# Shaping an antibody against a Dyadobacter globin

The target is a globin from an unclassified Dyadobacter, possibly one domain of a larger protein. The site is a mostly helical surface where nonpolar side chains lie among charged ones, and the binder is an antibody Fv.

Target sequence: MEHVGPTYEQIRLVKREWSFLKNIRAQIIGDVFFGKLLFDYPQTRKSLDRILSDGLTDDPNEGLKNLLGGIISKLDRPDELAAHLQRLASALKTNGFNKVIFRRFAESLIWTLKKAFGYEWPLESELAWMACISAIEFGIFDLQ

Starting antibody: VH: QVQLVQSGAELKKPGASVKLSCKASGYTSDMDLVSWVKQATGQGLEWIGEILPEFGLIYYNEKFKGRATLTADKSTSTAYMELRSLRSEDSAVYFCARQHIIRRSDIWGTGTTVTVSS VL: DIQMTQSPSSLSASVGDRVTITCKASDHIYNQLAWYQQKPGQAPRLLISGATNRATGVPSRFSGSGTGKDYTLTISSLQPEDFATYYCQQYSSSPLTFGGGTKVEIK

Folding the sequences together gives this model.
């Protein structure tokens, strides 16, 4: 059975909100994101250190921003997204990045977005990001 | 509308400390950065550092890190900058600025003049 | 530290003129650049963030452009209230750094 992906409107909303986020200094957003992640899931530190030491980036905050930007830019192009996620999946699995780690990252991301956009961040936006994250998880772990 | 009220002018001797305050009146956001900027007379702008009070995150210009301390009191919407071991070259106007990290809608205080003289 | 080289340091212009101010960063700043206006005795005022995004309440005659290391502020038709000093600021890398300023004076 096919995975139900995000709607066109959800993709547009995520891309619009990303356009604001990418202009924030990556150090600030990254410190919030990784701080929450490691506070909630301190056991994730080993996986994170392995991923970072394997040369994905010299700067984890800019690296995360670039990774998300590359994925988000392809959300409306399913074939390009699938190919991109399969390349990422190979590298991530080699470094111990499984569904459990992915979901911890996703939790921290949603929390960070909610904090960054504040009380005026509508449920519609949260659901849009969750739908996109679900499609990304599927592309990384469930397409074979 | 949000306004930033900065503490009054300070006259100090070399070696003393000063603690400046920056109080927001009106609506604020948990994601407001408070930045501190120095401007000596007739000079440009120099970033001292910034604080994100909700998360206790603080970023310093290394030039000031050993002498400057940024703090905040969320319950009073007040940020503080303490500068220790004052020198004559610390004589300047010190601005605070408050900005939402998403919208970049800056609000600036009118500045506090610090004079350091023998 | 990323150095911001701003030019010119001053210029004279008439009301209605098109004014262009440039900033060059010593390293890539990925469009994390702001432009500020400051009048004598006043605090700076944000005009542009993200290299191109006008702040709320900033007139449309102000526009920003550029990528990489090279950025430009343009005032399409100078108004009497625009005579001020303008600063760029990079916020890509700590410490945040300002350009040296451009004083725009009435001709």
């Amino acid at each position: 059975m096919e995975h139900v992906g995000p709607t066109y409107e959800q993709i547009r909303l995520v891309k619009r909100e990303w356009s604001f986020l990418k202009n924030i200094r990556a150090q600030i957003i990254g410190d919030v994101f990784f701080g929450k992640l490691l506070f909630d899931y301190p056991q994730t530190r080993k996986s994170l250190d392995r991923i970072l030491s394997d040369g994905l980036t010299d700067d984890p905050n800019e690296g995360l921003k670039n990774l998300l930007g590359g994925i988000i830019s392809k959300l409306d192009r399913p074939d390009e997204l699938a190919a991109h996620l399969q390349r990422l999946a190979s590298a991530l699995k080699t470094n111990g990045f499984n569904k459990v780690i992915f979901r911890r990252f996703a939790e921290s991301l949603i929390w960070t977005l909610k904090k960054a956009f504040g009380y005026e961040w509508p449920l519609e936006s949260e659901l849009a990001w969750m739908a996109c994250i679900s499609a990304i998880e599927f592309g990384i772990f469930d397409l074979q | 509308q949000v306004q930033l009220v900065q503490s009054g002018a300070e006259l100090k001797k070399p070696g003393a400390s000063v603690k400046l305050s920056c109080k927001a009146s009106g609506y604020t956001s948990d994601m407001d950065l408070v930045s501190w900027v120095k401007q000596a007379t007739g000079q440009g702008l120099e970033w001292i550092g910034e604080i994100l009070p909700e998360f206790g995150l603080i970023y310093y210009n290394e030039k000031f890190k050993g002498r400057a301390t940024l703090t905040a009191d969320k319950s009073t919407s007040t940020a503080y900058m303490e500068l220790r071991s004052l020198r004559s070259e610390d004589s300047a106007v010190y601005f605070c600025a408050r900005q939402h990290i998403i919208r970049r809608s800056d609000i600036w205080g009118t500045g506090t003049t610090v004079t350091v003289s023998s | 530290d990323i150095q911001m080289t701003q030019s010119p340091s001053s210029l004279s212009a008439s009301v209605g003129d098109r004014v262009t101010i440039t900033c060059k960063a010593s390293d890539h700043i990925y469009n994390q650049l702001a432009w500020y206006q400051q009048k004598p005795g006043q605090a700076p005022r944000l005009l542009i963030s993200g290299a191109t995004n006008r702040a709320t309440g900033v007139p449309s005659r102000f526009s920003g452009s550029g990528t990489g290391k090279d950025y430009t502020l343009t005032i399409s038709s100078l108004q009497p209230e625009d005579f001020a000093t303008y600063y760029c600021q990079q916020y890509s890398s700590s410490p945040l750094t300002f350009g040296g300023g451009t004083k725009v004076e009435i001709k």

Every structure and outcome here is computed, and none has been measured. H: and L: mark the antibody's heavy and light chains, each numbered sequentially, and residues without a prefix belong to the target. Each trial is compared with the parent, the best design so far.

## Trial 1

What happens when H:Leu52 to Tyr and H:Phe55 to Tyr are combined with L:Leu96 to Met? H:Leu52 grazes Ile28 and Val32, H:Phe55 rests against Val32, Trp111 and Lys115, and L:Leu96 lies against Arg25.

The variant ranks far lower, and no reliable pose emerges. Added bulk and hydroxyl groups in CDR-H2 may suit this largely nonpolar patch poorly, but no single mutation can be blamed.

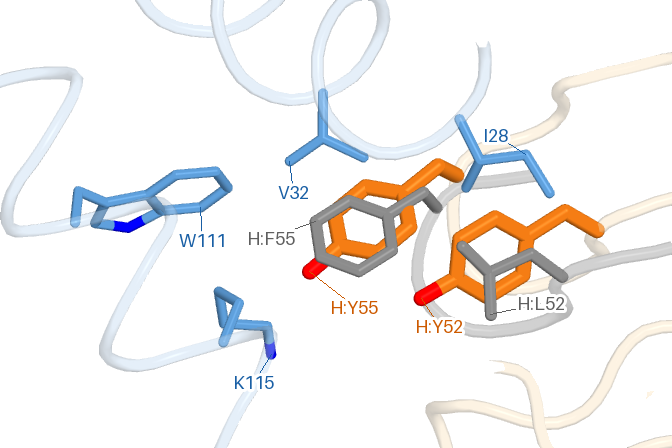
H:Phe55 to Tyr and H:Leu52 to Tyr are shown with old side chains gray, new ones orange, and target Ile28, Val32, Trp111 and Lys115 blue. Throughout, dashed lines are the polar contacts of just the one model drawn; some don't hold up in repeat predictions, and the text doesn't count them.

## Trial 2

How does H:Leu33 to Phe fare? This CDR-H1 leucine sits against Ile28.

The modelled interaction gets weaker. The ring finds no lasting contact, although H:Arg103 now pairs with Glu120 and L:Gln32 meets Asn23. Losing the aliphatic fit against Ile28 is the likely cost.

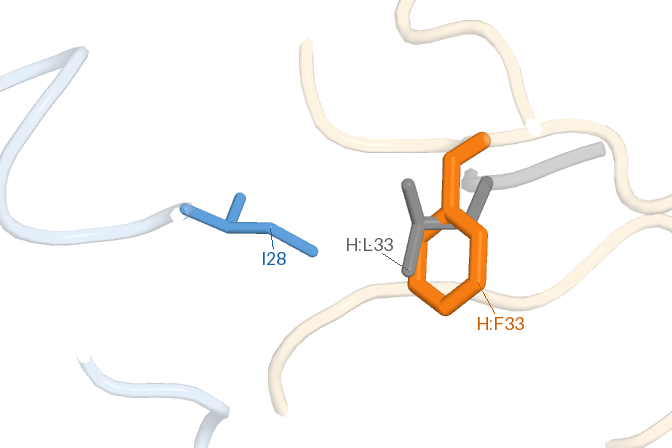
H:Leu33 to Phe is shown beside Ile28.

## Trial 3

What comes of H:Met31 to Phe, H:Asp32 to Glu and L:Ser92 to Asn? The methionine contacts Lys115 and Ala116, the aspartate has no steady partner, and the serine brushes Arg25.

The ranking holds about level, so the parent stays. H:Phe31 keeps the old contacts and adds Val32, while H:Ile102 reaches Leu21. The other two mutations engage nothing new.

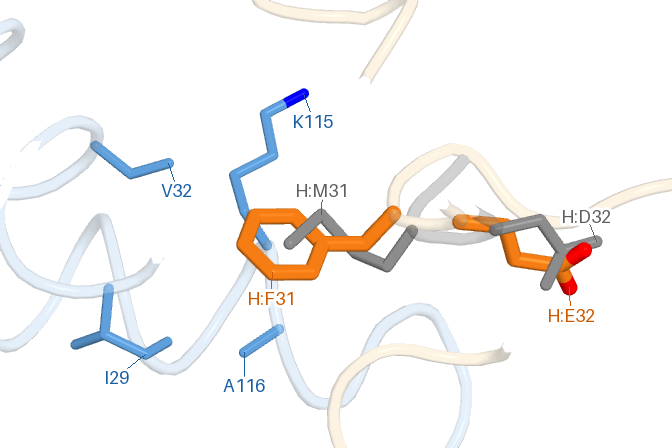
H:Met31 to Phe and H:Asp32 to Glu appear with Ile29, Val32, Lys115 and Ala116.

## Trial 4

What does H:Met31 to Phe do alone? Again, the methionine starts against Lys115 and Ala116.

There is no appreciable change, and the mutation is not kept. The ring extends to Ile29 and Val32, and contacts appear elsewhere with Leu21, Asn23 and Tyr119. Either hydrophobic side chain seems to serve, and extra contacts need not raise the rank.

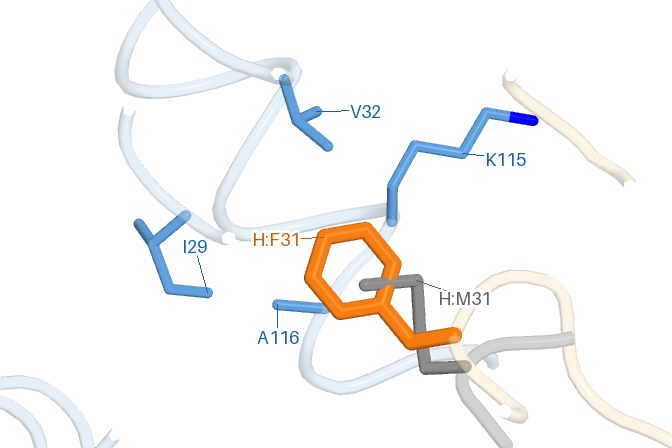
H:Met31 to Phe is drawn among Ile29, Val32, Lys115 and Ala116.

## Trial 5

What if H:Met31 to Phe and L:Ser92 to Asn join H:Ser29 to Tyr and H:Val34 to Ile? H:Met31 touches Lys115 and Ala116, L:Ser92 skims Arg25, and the other two have no steady target contact.

This design ranks higher and becomes the parent, with all four mutations. H:Tyr29 lies against Ala116 and Gly118 and hydrogen-bonds to the Ala116 backbone. H:Phe31 adds Ile29 and Val32, while H:Ile34 and L:Asn92 gain nothing. A salt bridge forms between H:Arg103 and Glu120 as one between H:Glu54 and Lys115 disappears. The tyrosine's longer reach is a plausible contributor, though it is not tested alone.

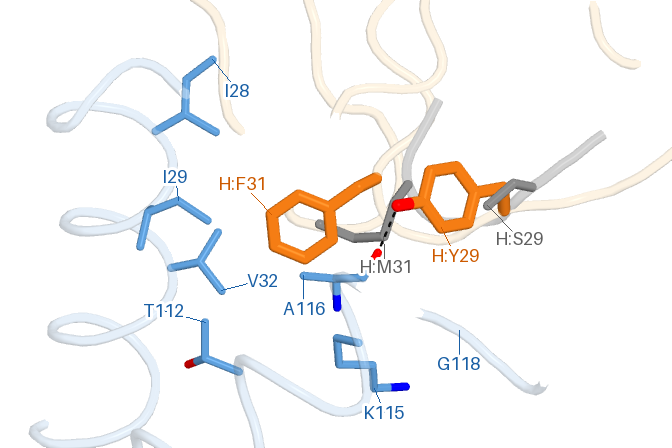
H:Met31 to Phe and H:Ser29 to Tyr are shown with target residues including Val32, Lys115, Ala116 and Gly118.

## Trial 6

What is the effect of L:Gln32 to Leu? This CDR-L1 glutamine only grazes Asn23, Ile24, Arg25 and Lys65.

The modelled interaction gets stronger, and the leucine is carried forward. It settles against Asn23. Leucine probably pays less than a polar amide for shedding water here, since the glutamine had no hydrogen bond to the target in compensation.

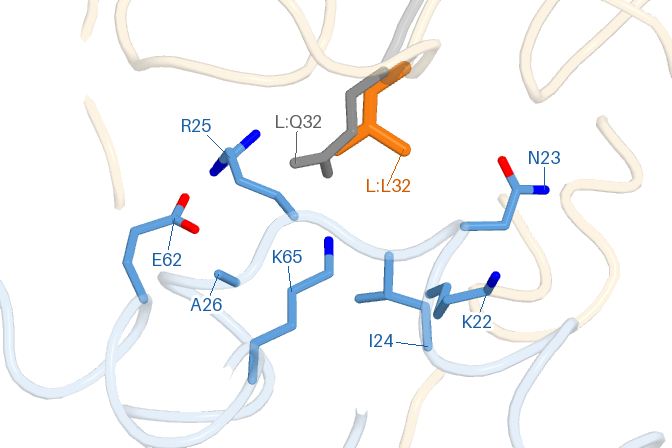
L:Gln32 to Leu appears with nearby residues including Asn23, Ile24, Arg25 and Lys65.

## Trial 7

How do H:Tyr29 to Arg, H:Ile101 to Gln and L:Asn92 to Leu work together? In the current parent, the tyrosine just brushes Gly118, the CDR-H3 isoleucine presses on Ile24 and Ile28, and the asparagine skims Arg25 and Glu62.

They rank far lower. The pose moves, neither H:Arg29 nor H:Gln101 holds a contact, and L:Leu92 remains marginal. Putting a polar amide where the target offers isoleucines is a likely cause, though the effects cannot be separated.

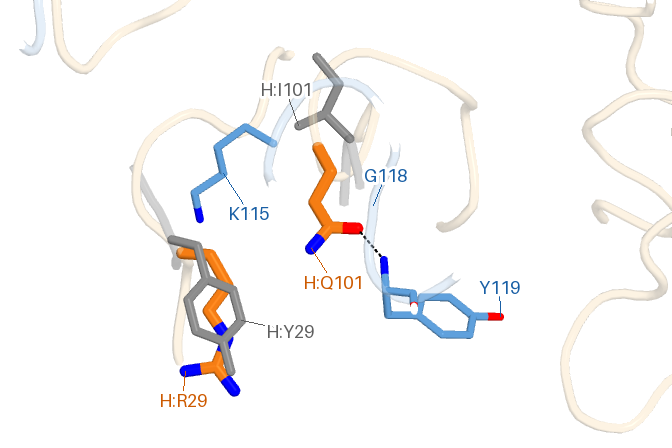
H:Ile101 to Gln and H:Tyr29 to Arg are shown with Lys115, Gly118 and Tyr119, the parent overlaid on the new pose.

## Trial 8

Does L:Ser94 to Thr make a difference? This CDR-L3 serine lightly touches Gln27.

The rank is essentially unchanged, and the serine stays. Threonine only brushes Arg25 and Gln27, so its extra methyl group probably buries little surface.

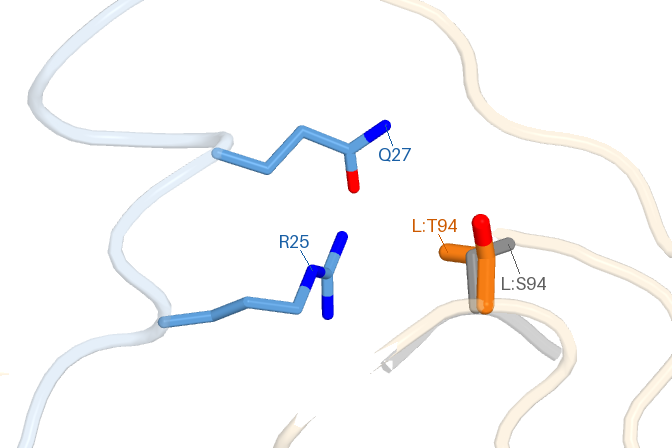
L:Ser94 to Thr is drawn near Arg25 and Gln27.

## Trial 9

What follows from H:Ile101 to Leu? The isoleucine rests on Ile24 and Ile28.

The variant ranks about even with the parent and is set aside. In a shifted pose, leucine contacts Ile28, Ile29 and Ala116, and its backbone hydrogen-bonds to that of Ala116. H:Asp32 replaces H:Asp30 as the salt-bridge partner of Lys115, and H:Phe31 trades Ile29 for Trp111. These gains and losses may cancel.

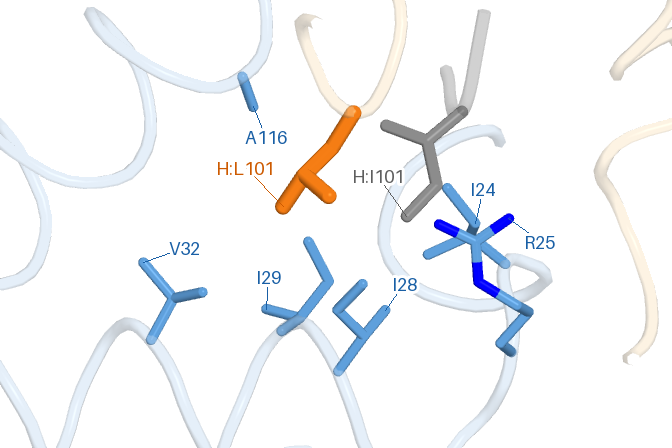
H:Ile101 to Leu is shown with residues including Ile24, Ile28, Ile29 and Ala116.

## Trial 10

What about H:Ile102 to Val, H:Arg103 to Ile and L:Ser94 to Thr? H:Ile102 nestles among Phe20, Leu21, Ile24, Ala116 and Phe117. The arginine now lacks a steady partner, and the serine grazes Gln27.

Together they weaken the modelled interaction. Valine gives up Leu21 and Ile24, H:Ile103 meets Phe117, and both make backbone hydrogen bonds with Ala116, while the threonine stays peripheral. The pose shifts, again passing Lys115 from H:Asp30 to H:Asp32. These contacts do not reveal which mutation is costly.

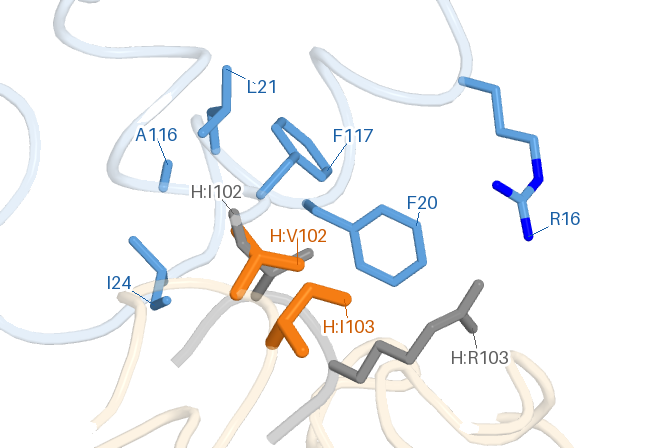
H:Ile102 to Val and H:Arg103 to Ile appear with residues including Phe20, Leu21, Ile24, Ala116 and Phe117.

## Trial 11

Where do H:Tyr29 to Ser, H:Tyr59 to Trp, H:Ile102 to Asp and H:Arg104 to Ser lead? H:Tyr59 lies against Gln27 and Ile28 and hydrogen-bonds to Asp31, while H:Ile102 occupies the patch around Phe20 and Phe117. H:Tyr29 and H:Arg104 merely brush Gly118 and Asn23, respectively.

The modelled interaction gets much weaker. In the altered pose, tryptophan keeps Ile28 and the bond to Asp31, but both serines are disengaged and H:Asp102 retains only Ile24. A carboxylate is costly to bury among nonpolar groups, making it the leading suspect.

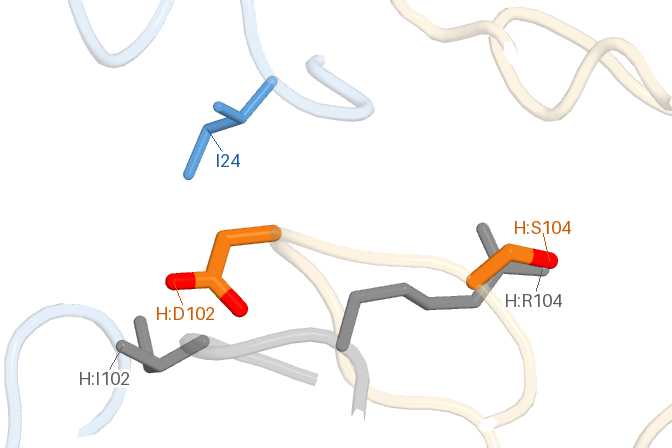
H:Ile102 to Asp and H:Arg104 to Ser are shown with Ile24, the parent overlaid on the new pose.

## Trial 12

How does the design respond to H:Glu50 to Ala, H:Leu57 to Ser and L:Gly50 to Leu? The glutamate forms a salt bridge with Arg25, the leucine leans on Asp31, and the glycine's backbone hydrogen-bonds to Asn23.

It ranks lower. H:Ser57 gains a hydrogen bond to Asp31 and L:Leu50 reaches Phe20, but the pose shifts and the Arg25 bridge and Asn23 bond vanish. Losing those polar links may outweigh the gains.

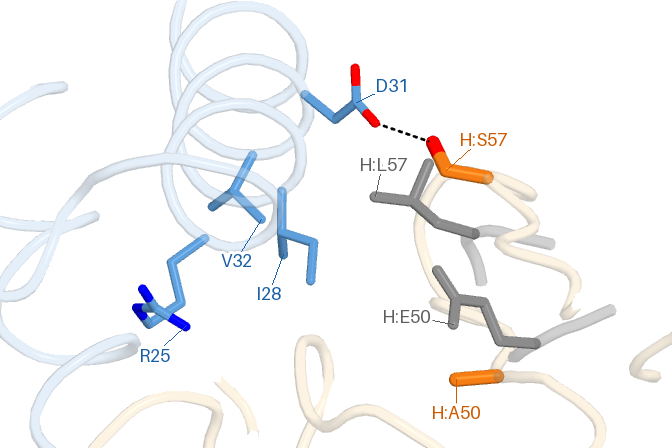
H:Leu57 to Ser and H:Glu50 to Ala are drawn with Arg25, Ile28, Asp31 and Val32.

## Trial 13

What results from H:Phe31 to Tyr, H:Leu33 to Trp, H:His100 to Leu and L:Asn53 to Tyr? H:Phe31 contacts Ile29, Val32, Lys115 and Ala116, and H:Leu33 contacts Ile28. The histidine has no steady partner, and the asparagine grazes Asn23.

The combination ranks below the parent. H:Trp33 covers Ile28 and Val32, H:Leu100 meets Gly118, and L:Tyr53 meets Phe20. However, the pose moves and H:Tyr31 touches only Trp111 and Lys115. The bulkier CDR-H1 side chains may push the loop out of its seat.

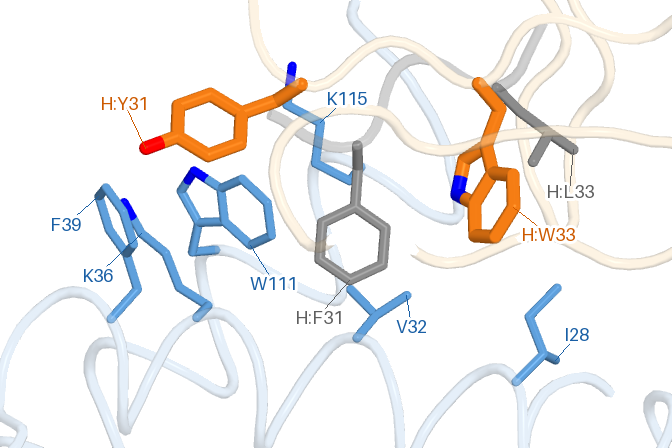
H:Phe31 to Tyr and H:Leu33 to Trp appear with residues including Ile28, Val32, Trp111 and Lys115, the parent overlaid on the new pose.

## Trial 14

What happens with H:Glu54 to Ser, H:Ile101 to Leu and H:Ile102 to Val? The glutamate has no steady contact in this parent. H:Ile101 rests on Ile24 and Ile28, and H:Ile102 on Phe20, Leu21, Ile24, Ala116 and Phe117.

The variant ranks higher, and all three mutations enter the parent. H:Leu101 keeps its predecessor's partners, H:Val102 holds Phe20, Ala116 and Phe117, and H:Phe31 now reaches Ile24. H:Ser54 stays clear of the target. The hydrophobic side chains may fit together better, or removing an unpaired charge may help. Leucine alone was neutral and valine appeared in a lower-ranking set, so context seems to matter.

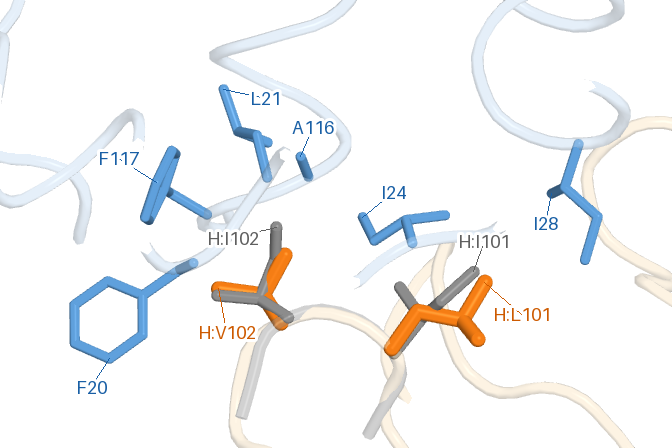
H:Ile102 to Val and H:Ile101 to Leu are shown among Phe20, Leu21, Ile24, Ile28, Ala116 and Phe117.

## Trial 15

How do H:Phe31 to Tyr, H:Leu57 to Lys and H:Tyr59 to Met fare? H:Phe31 touches Ile24, Val32, Lys115 and Ala116. H:Leu57 leans on Asp31, while H:Tyr59 hydrogen-bonds to it and covers Gln27 and Ile28.

The rank falls sharply. Lysine makes a salt bridge with Asp31, but the pose shifts and methionine moves to Arg25 and Ala26. H:Tyr31 again touches only Trp111 and Lys115, and H:Leu33 leaves Ile28. The new charge pair apparently cannot repay the lost packing and hydrogen bond.

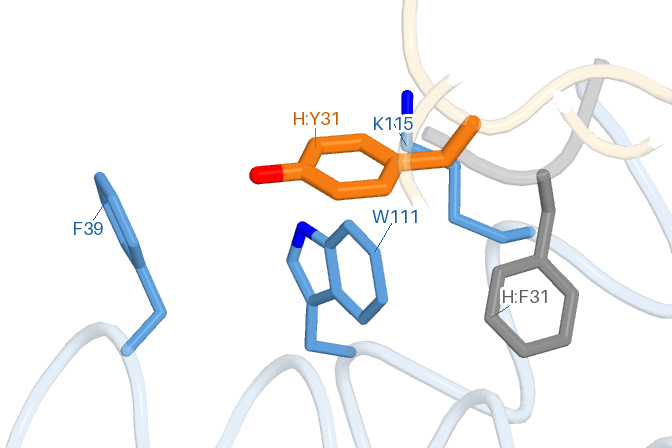
H:Phe31 to Tyr is drawn with Phe39, Trp111 and Lys115, the parent overlaid on the new pose.

## Trial 16

What does L:Ser93 to Lys do? The serine makes only glancing contact with Arg25.

The modelled interaction stays much the same, and the parent is retained. Lysine also just skims Arg25, probably leaving its charge in solvent. Elsewhere, H:Tyr27 meets Tyr119.

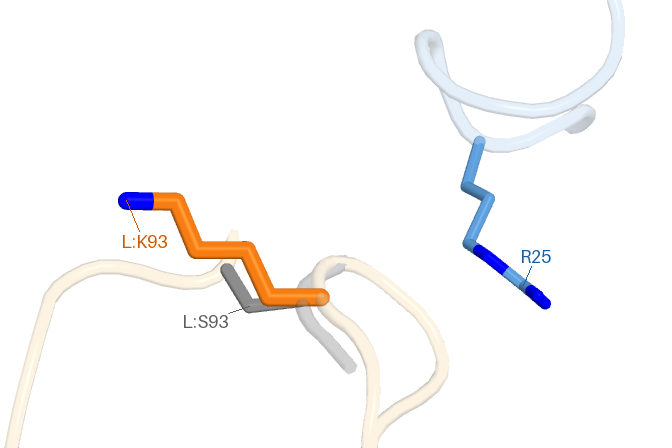
L:Ser93 to Lys is shown beside Arg25.

## Trial 17

How does L:Tyr91 to Lys compare? The tyrosine brushes Asn23 and Arg25.

It ranks about the same and is not adopted. Lysine grazes only Arg25, while H:Tyr27 meets Tyr119 and H:Arg103 hydrogen-bonds to the Phe117 backbone. The ring seems to contribute little here.

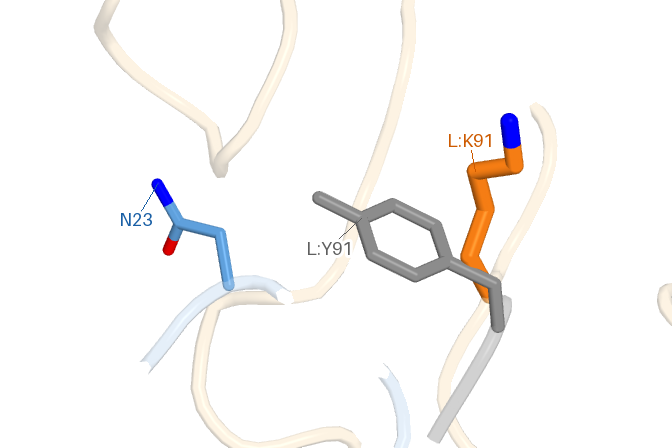
L:Tyr91 to Lys appears with Asn23.

## What this target wants

The best design comes from trial 14. It ranks far higher than the start, with a confidently predicted interface. It carries H:Ser29 to Tyr, H:Met31 to Phe, H:Val34 to Ile, H:Glu54 to Ser, H:Ile101 to Leu, H:Ile102 to Val, L:Gln32 to Leu and L:Ser92 to Asn.

Final antibody: VH: QVQLVQSGAELKKPGASVKLSCKASGYTYDFDLISWVKQATGQGLEWIGEILPSFGLIYYNEKFKGRATLTADKSTSTAYMELRSLRSEDSAVYFCARQHLVRRSDIWGTGTTVTVSS VL: DIQMTQSPSSLSASVGDRVTITCKASDHIYNLLAWYQQKPGQAPRLLISGATNRATGVPSRFSGSGTGKDYTLTISSLQPEDFATYYCQQYNSSPLTFGGGTKVEIK

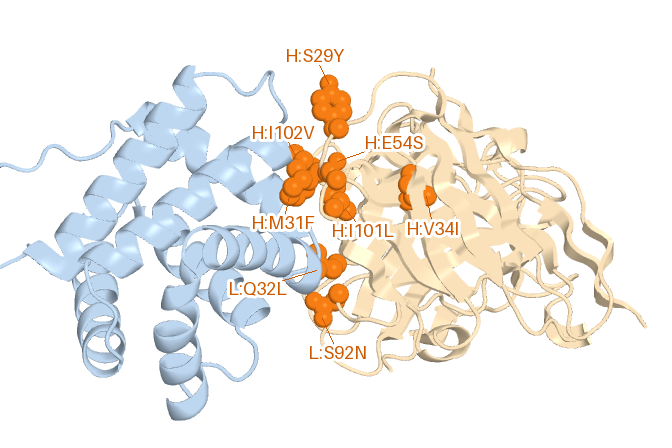
The final complex shows the target in pale blue, the antibody in pale orange, and side chains that differ from the start as orange spheres.

The predictions favor a hydrophobic center supplied by the heavy chain. Aliphatic side chains suit H:33 against Ile28, H:101 against Ile24 and Ile28, and H:102 against Phe20, Ala116 and Phe117. Phenylalanine at H:31 and H:55 covers Val32 and Lys115, though methionine also served at H:31. On the light chain, leucine at L:32 against Asn23 is the only gain traced to a single mutation, and L:Leu96 supports Arg25.

Around that center, the favored design pairs H:Glu50 with Arg25 and H:Asp30 with Lys115. H:Tyr59 hydrogen-bonds to Asp31 beside H:Leu57, and H:Tyr29 now hydrogen-bonds to Glu120. Single mutations at L:91, L:93 and L:94 make little predicted difference.

The predictions disfavor phenylalanine at H:33. With less certainty, because the mutations came in groups, they also argue against polar or charged residues at H:101 and H:102, tyrosine at H:31, H:52 or H:55, and giving up H:Glu50 or H:Tyr59.